The antibody Fv in this case covers a largely helical surface of a YCII-related domain-containing protein from Actinomycetes. Two helices present a nonpolar patch bordered by arginines, while a neighboring loop and strand offer acidic side chains and exposed backbone.

Target: MASFIFIYRAGPDPIPPSRLAENREAWRAWNVALHEDYGIRTAHGKLVTSDGVTESDGQVRGASMVEFDSMEAALEVARRSPNLAFGGTVEVLQEY

Starting Fv: VH: QVQLVQSGAEVKKPGASVKVSCKAFGYTFTRHGIHWVRQAPGQGLEWVGWIRPRRGKTNYAQKFQGRVTMTRDTSISTAYMELSRLRSDDTAVYYCARDKSYAHALDIWGQGTMVTVSS VL: DIQMTQSPSSVSASVGDRVTIACRASESILEYLNWYQQRPGKAPQLLIYAADIRASGVPSRFSGSGSGTDFTLTINSLQPEDFATYYCQQFLNLIGTFGGGTKLEIK

Modelled complex:
């Protein structure tokens, strides 16, 4: 059993208006399925460097903290994410 | 090793209450929900409810609403189910089970606690 | 509450047979359906979760499929140790429900 973070990034295309309700329901079910208390959505952000503060590029749209028996198990679940349906990505990071 | 260990068998009279304990070993107790599932003799599985140990949030099957209370003590990694106003048809084996998170699958089960309600 | 209907309630089959057990939900549960095996006198054990993912240690002869309302569990090449009762379970909207069970008898 290990801890993982799923990082959800946007794809190149916006979700068509005709599919917004489908997308919201898929995400609602996904959040329930992943233990809803361990996820966040992100709207906008800042990037902090030694030179100062700039706008984030906004690519990260959310994150989930989850537990699985292995990286293989985590990857099997991640490929089911609704974020993939519109060309987004899920980055799977294992707790060191 | 990951396991759930339940309290021993109980014999109760109608109208009484019973409180069953479920102690967790080998994992971070606050990261997994605990479900309670019962099975009357010769019958199928019946979901009673669940608790999220971190915040103590619960949901109960409608049938048990008002008669069941689920609690936990995170300092000793233990979940509890209390069922009140017992009737003879509450006679069953009561299991606790760990929620693995994804799909809320129940991946680790306790050994079961027989609760017998008889006059 | 979402009702889960299993069929058949019992089935007899021979070692080596393919057996299929069905589970139907009263409304869509997407892919969030789990299967459990309960051998006589034992606690249930997780077999398949999220419709088609085998739990750790589960032999490859077990497979699940389906989405929405109609789901199946298939045992390819039935073995003597597969004599058990099988339950489906959903947990959408934070309330769980089990199917009525399917008893598999080896003959």
């Amino acid at each position: 059993m290990a801890s993982f973070i799923f990082i959800y990034r946007a794809g190149p295309d916006p979700i068509p208006p005709s599919r917004l309700a489908e997308n919201r329901e898929a995400w609602r079910a996904w959040n329930v399925a992943l233990h809803e208390d361990y996820g966040i959505r992100t709207a906008h952000g800042k990037l902090v460097t030694s030179d100062g503060v700039t706008e984030s590029d906004g690519q990260v749209r959310g994150a989930s903290m989850v537990e699985f028996d292995s990286m293989e198990a985590a990857l099997e679940v991640a490929r089911r994410s609704p974020n993939l349906a519109f060309g987004g990505t899920v980055e799977v990071l294992q707790e060191y | 090793q990951v396991q759930l260990v339940q309290s021993g068998a109980e014999v109760k009279k109608p109208g009484a209450s019973v409180k069953v304990s479920c102690k967790a070993f080998g994992y971070t107790f606050t990261r997994h929900g605990i479900h309670w599932v019962r099975q009357a003799p010769g019958q199928g599985l019946e979901w009673v409810g669940w608790i999220r140990p971190r915040r103590g949030k619960t949901n109960y099957a409608q049938k048990f609403q008002g008669r069941v209370t689920m609690t936990r003590d995170t300092s000793i990694s233990t979940a509890y189910m209390e069922l009140s106003r017992l009737r003879s048809d509450d006679t069953a084996v009561y299991y606790c089970a760990r929620d693995k998170s994804y799909a809320h699958a129940l991946d680790i089960w306790g050994q079961g606690t027989m609760v017998t309600v008889s006059s | 509450d979402i009702q889960m209907t299993q069929s058949p309630s019992s089935v007899s089959a021979s070692v080596g047979d393919r057996v299929t057990i069905a589970c139907r939900a009263s409304e869509s549960i997407l892919e969030y359906l789990n299967w459990y095996q309960q051998r006589p006198g034992k606690a249930p054990q997780l077999l398949i979760y999220a419709a088609d993912i085998r739990a750790s240690g589960v032999p490859s002869r077990f497979s699940g499929s389906g989405s929405g309302t109609d789901f199946t569990l298939t045992i390819n090449s039935l073995q003597p140790e597969d004599f058990a009762t099988y339950y489906c379970q959903q947990f959408l909207n934070l309330i769980g429900t089990f199917g009525g069970g399917t008893k598999l008898e080896i003959k």

All structures and binding effects described here are predictions, and none is measured. Numbering is sequential along each chain. Binder residues are marked heavy or light, and unmarked residues belong to the target.

Trial 1 changes heavy Ser101 to Asn, heavy Ala103 to Tyr and light Tyr32 to Ser. This binder is predicted to underperform the starting design, which remains the running best. In CDR-H3, heavy Ser101 originally lies against target His35 and heavy Ala103 bonds backbone to backbone with Ala33, while light Tyr32 covers Ala29 and Ala33. The variant cannot be placed reliably, so crowding by the new tyrosine is only a possibility.

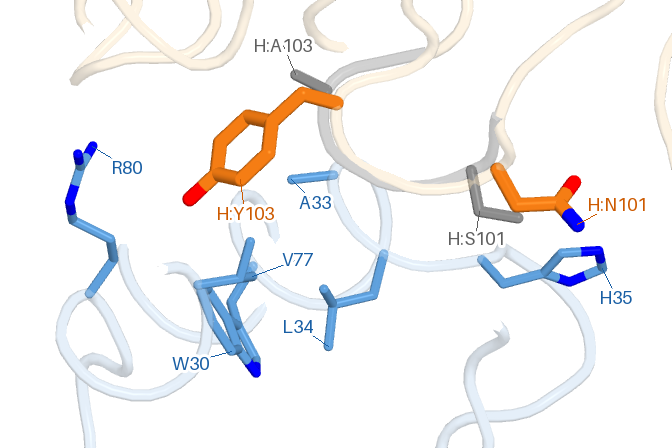
Heavy Ser101 to Asn and Ala103 to Tyr near target Ala33 and His35, with old side chains gray, new ones orange and target residues blue. In every panel, a dashed line is a polar contact in that particular model; the discussion ignores those that don't recur across predictions.

Trial 2 changes heavy Lys100 to Asn and heavy His104 to Asn. The pair appears detrimental to predicted binding. The lysine only grazes Glu67, but the histidine bonds to the Val32 backbone and rests against Val32 and His35. Losing that ring may be the greater cost, although the new arrangement is uncertain.

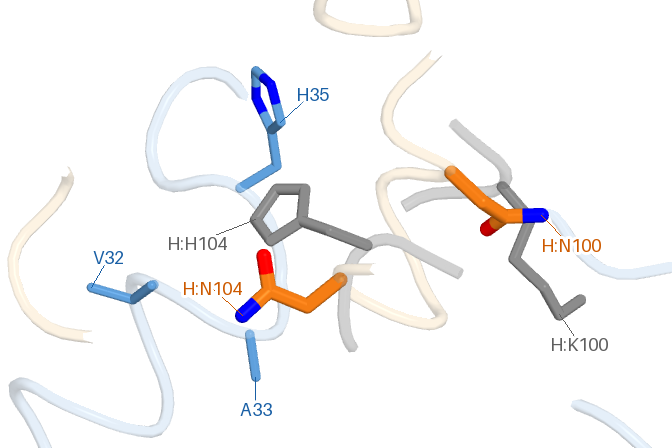
Heavy Lys100 to Asn and His104 to Asn, with target Val32 and His35.

Trial 3 changes heavy Arg98 to Lys, heavy Tyr102 to Gly and light Asn93 to Pro. Relative to the running best, these seem to disfavor modelled complex formation, and no dependable pose emerges. Glycine cannot replace the tyrosine ring against Trp30, Ala33, Leu34 and Val77, and proline lacks the amide of light Asn93, which bonds to Arg28.

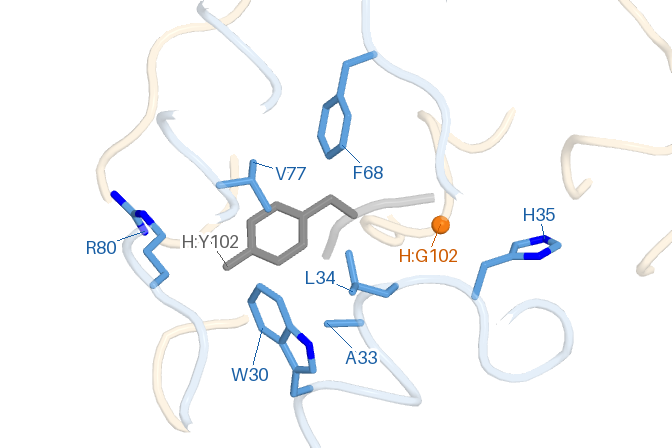
Heavy Tyr102 to Gly, overlaid on the earlier pose, among target Trp30, Leu34 and Val77.

Trial 4 changes heavy His32 to Arg, heavy Ser101 to Thr and light Asp52 to Asn. Together they strengthen the predicted interaction and are carried forward. The arginine, in CDR-H1, trades a hydrogen bond to Glu67 for contact with Met1, and the threonine meets Val66 instead of His35. The asparagine, in CDR-L2, replaces a salt bridge to Arg80 with a hydrogen bond. The benefit may be indirect, since light Glu31 now pairs with Arg80 and heavy Arg54 bonds to Tyr38.

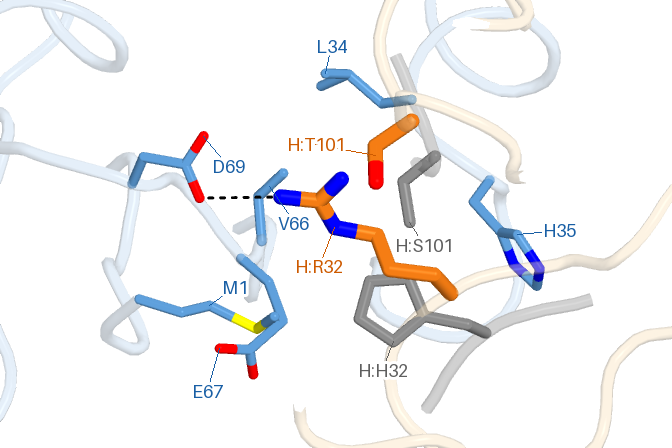
Heavy Ser101 to Thr and His32 to Arg near target Met1, Val66 and Glu67.

Trial 5 changes heavy Arg52 to His, heavy Tyr102 to Trp and light Tyr32 to Leu. The resulting binder is expected to underperform the running best. The original residues touch His35 and the nonpolar patch, and their replacements cannot be located with confidence. Tryptophan may be too bulky here, or leucine a poor substitute for a flat ring.

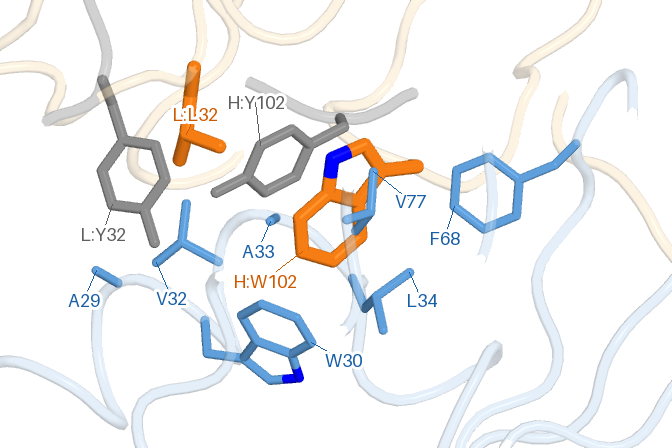
Heavy Tyr102 to Trp and light Tyr32 to Leu near target Ala29, Trp30 and Ala33.

Trial 6 changes heavy Tyr102 to Phe, light Leu30 to Tyr and light Leu92 to Val. The set appears beneficial to computed binding and is kept. Phenylalanine retains the tyrosine's contacts, suggesting that the hydroxyl is dispensable. In CDR-L1, the new tyrosine lies against Glu25, Ala26 and Ala29, which leucine scarcely reaches, plausibly burying more of the helix. The valine exchanges contact with Ala29 for a hydrogen bond from its backbone to Arg28.

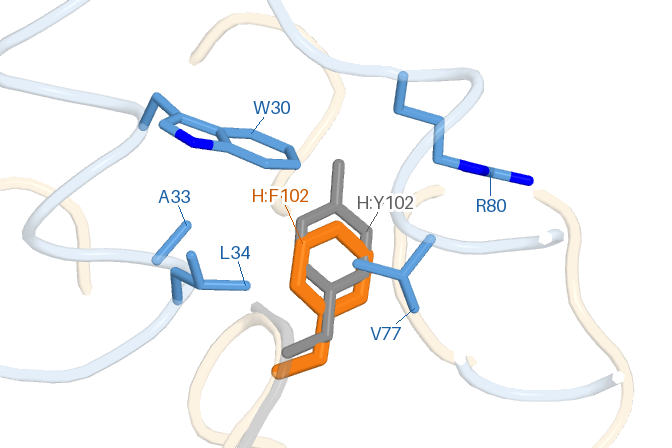
Heavy Tyr102 to Phe among target Trp30, Ala33, Leu34, Val77 and Arg80.

Trial 7 changes heavy Asp99 to Ala and light Ile53 to Leu. These are predicted to favor complex formation, and both enter the running best. Their own contacts do not explain why: heavy position 99 has no persistent target partner, and leucine meets Glu76 and Arg80 just as isoleucine does. Elsewhere, heavy Thr101 gains a bond to the Glu67 backbone and light Phe91 reaches Val32, while salt bridges to Glu36 disappear.

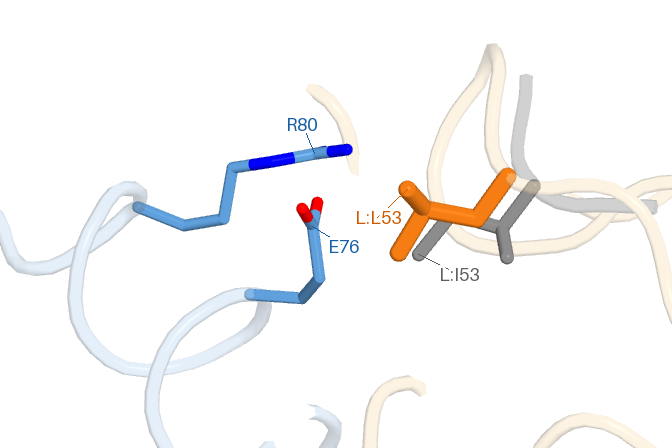
Light Ile53 to Leu beside target Glu76 and Arg80.

Trial 8 changes heavy Arg32 to Gly, heavy Phe102 to Asp and light Asn93 to Ser. The combination greatly weakens the predicted interaction. Aspartate forms a salt bridge with Arg80 but abandons Trp30, Ala33 and Leu34. CDR-L2 also loses its hold on Arg80, and serine drops the bond to Arg28. An ion pair apparently cannot repay these losses.

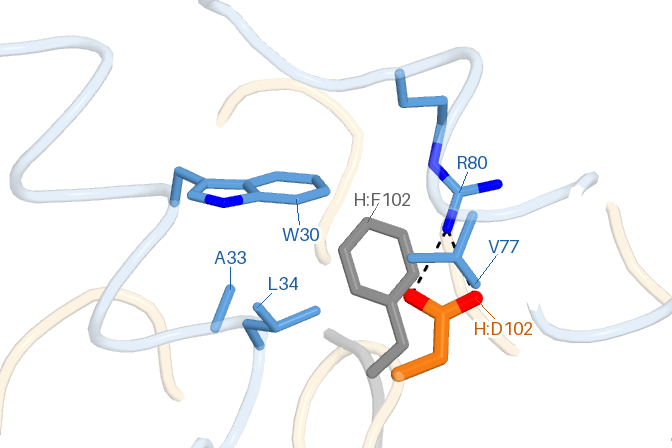
Heavy Phe102 to Asp with target Trp30, Val77 and Arg80.

Trial 9 changes heavy Arg52 to Gly, heavy Arg54 to Lys and light Leu53 to Phe. This binder roughly matches the running best in predicted binding and is not adopted. CDR-H2 gives up a salt bridge to Asp37 and a hydrogen bond to Tyr38, while phenylalanine keeps leucine's partners. A new bond from the heavy Lys100 backbone to His35 may help compensate.

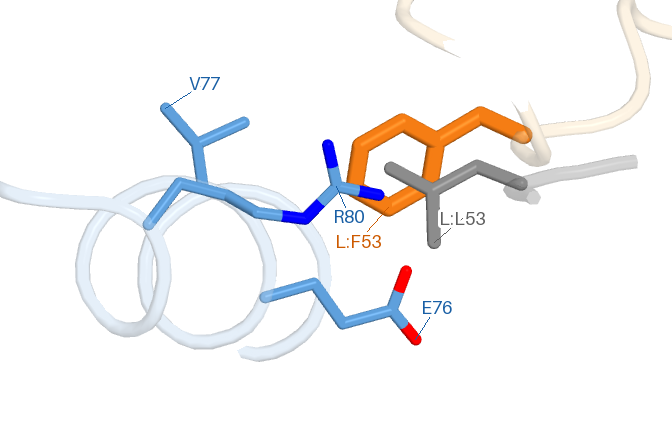
Light Leu53 to Phe beside target Glu76, Val77 and Arg80.

Trial 10 changes heavy Thr101 to Tyr, heavy Ala103 to Tyr and light Ala50 to Glu. These appear severely detrimental to predicted binding, leaving no trustworthy pose. The original residues make hydrogen bonds involving backbone atoms with Glu67, Ala33 and Arg80, respectively. Such close approaches probably leave little room for large side chains.

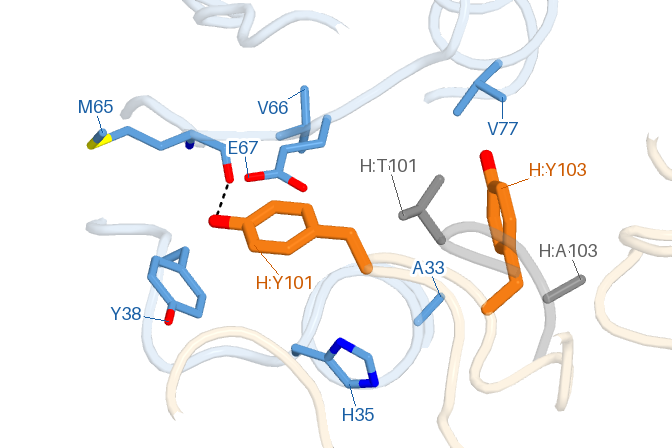
Heavy Thr101 to Tyr and Ala103 to Tyr near target Ala33 and Glu67.

Trial 11 changes heavy Arg32 to Leu and heavy His104 to Asp. Relative to the running best, the pair seems to disfavor the modelled complex. Leucine makes fuller contact with Met1 and aspartate bonds to His35, but the bond to the Val32 backbone is gone. As in trial 2, the histidine may matter, though neither trial isolates it.

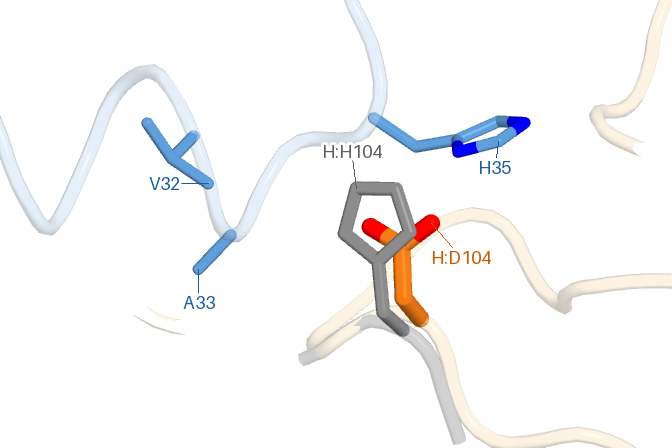
Heavy His104 to Asp beside target Val32, Ala33 and His35.

Trial 12 changes heavy Arg54 to Gly and light Phe91 to Arg. Their effect is to weaken the computed interaction. Glycine releases Tyr38, and the new arginine in CDR-L3 hardly reaches Val32, a nonpolar partner probably better served by phenylalanine. Light Tyr32 also loses Trp30, and light Asn93 loses Arg28.

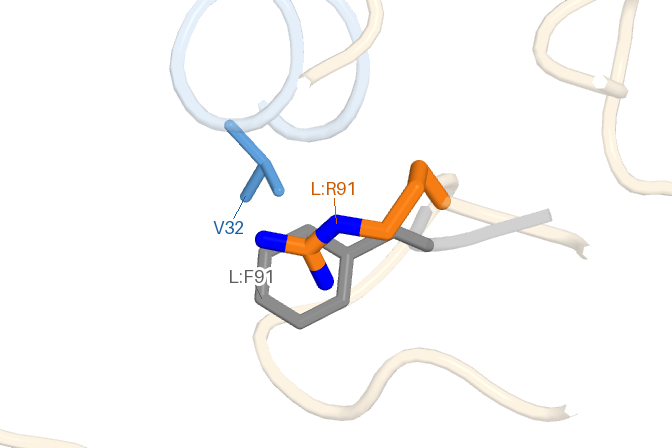
Light Phe91 to Arg beside target Val32.

Trial 13 changes heavy Thr101 to Leu, light Tyr32 to Met and light Asn52 to Asp. This binder is predicted to fall far short of the running best. Leucine has no hydroxyl to offer the Glu67 backbone, and methionine keeps Ala33 but uncovers Ala29 and Trp30. The restored salt bridge to Arg80 seems insufficient compensation.

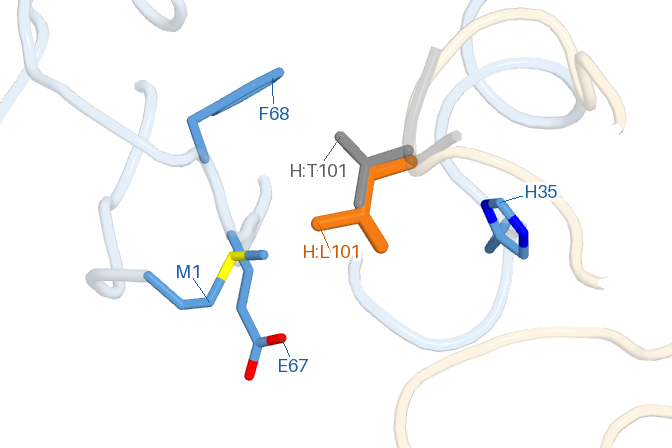
Heavy Thr101 to Leu near target His35 and Glu67.

Trial 14 changes heavy Thr101 to Leu, light Asn52 to Asp and light Leu53 to Asp. The set appears detrimental to modelled binding. Both aspartates pair with Arg80, but the packing of light Leu53 is lost. Heavy Leu101 lies against Met1 and Phe68, again without the Glu67 bond. The setback is smaller than in trial 13, perhaps because light Tyr32 remains.

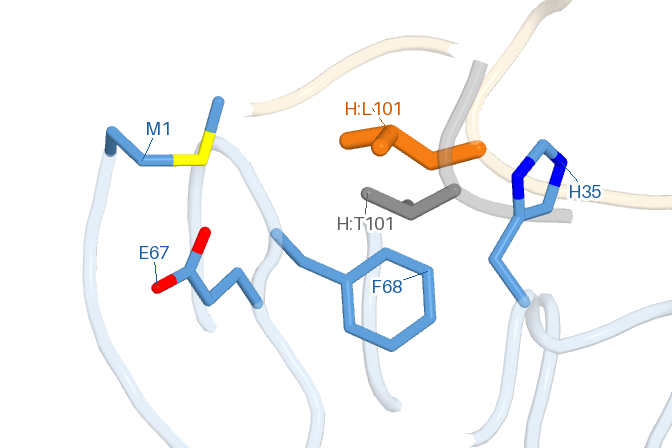
Heavy Thr101 to Leu near target Met1, Glu67 and Phe68.

Trial 15 changes heavy Lys100 to Gly, heavy Thr101 to Ser and light Arg54 to Leu. Relative to the running best, these are predicted to favor complex formation, and they are kept. The glycine backbone bonds to His35, where lysine has no lasting contact. Serine preserves the Glu67 bond and meets Phe68, and heavy His104 settles against Val32 again. Smaller residues may let CDR-H3 fit more closely, although light position 54, which has no stable target contact, could contribute indirectly.

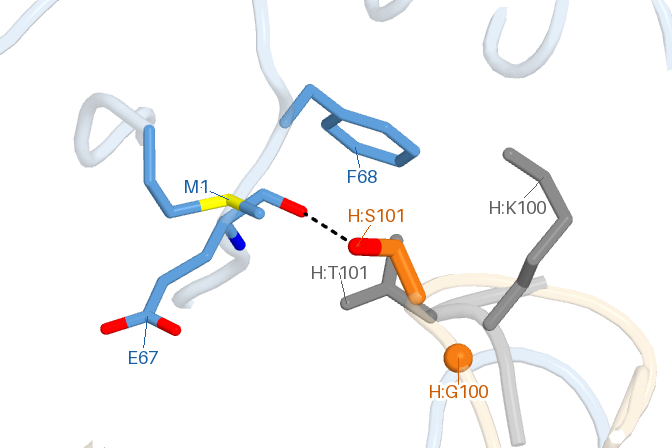
Heavy Thr101 to Ser and Lys100 to Gly near target Glu67 and Phe68.

The overall best design emerges from trials 4, 6, 7 and 15. It has a confidently modelled interface and is predicted to bind far better than the start.

Final Fv: VH: QVQLVQSGAEVKKPGASVKVSCKAFGYTFTRRGIHWVRQAPGQGLEWVGWIRPRRGKTNYAQKFQGRVTMTRDTSISTAYMELSRLRSDDTAVYYCARAGSFAHALDIWGQGTMVTVSS VL: DIQMTQSPSSVSASVGDRVTIACRASESIYEYLNWYQQRPGKAPQLLIYAANLLASGVPSRFSGSGSGTDFTLTINSLQPEDFATYYCQQFVNLIGTFGGGTKLEIK

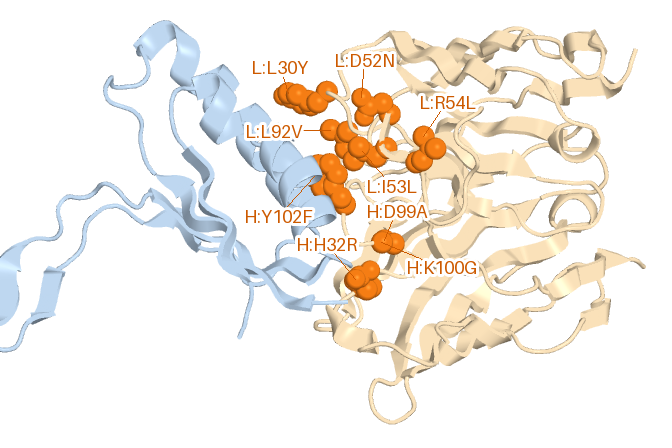
The final complex, with the target pale blue, the binder pale orange and side chains that differ from the start as orange spheres.

Although every change is tested in company, the predictions favor a consistent arrangement. At its center is a phenyl ring at heavy 102, set against Trp30, Ala33, Leu34, Val77 and Arg80. Small neighbors, heavy Gly100, heavy Ser101 and heavy Ala103, hydrogen-bond to His35, Glu67 and Ala33, and heavy His104 holds the Val32 backbone. Aromatic residues at light 30, 32 and 91 cover the helix from Ala26 to Ala33.

At the rim, the predictions favor neutral partners for the target's arginines: light Asn52 and light Leu53 for Arg80, and light Asn93 for Arg28. Arginines at heavy 31 and 32 complement Glu67, while the salt bridge to Asp37 seems replaceable. They disfavor designs with bulk at heavy 101 or 103, with rings removed from heavy 102, heavy 104 or light 32, or with charge introduced at the expense of nonpolar packing.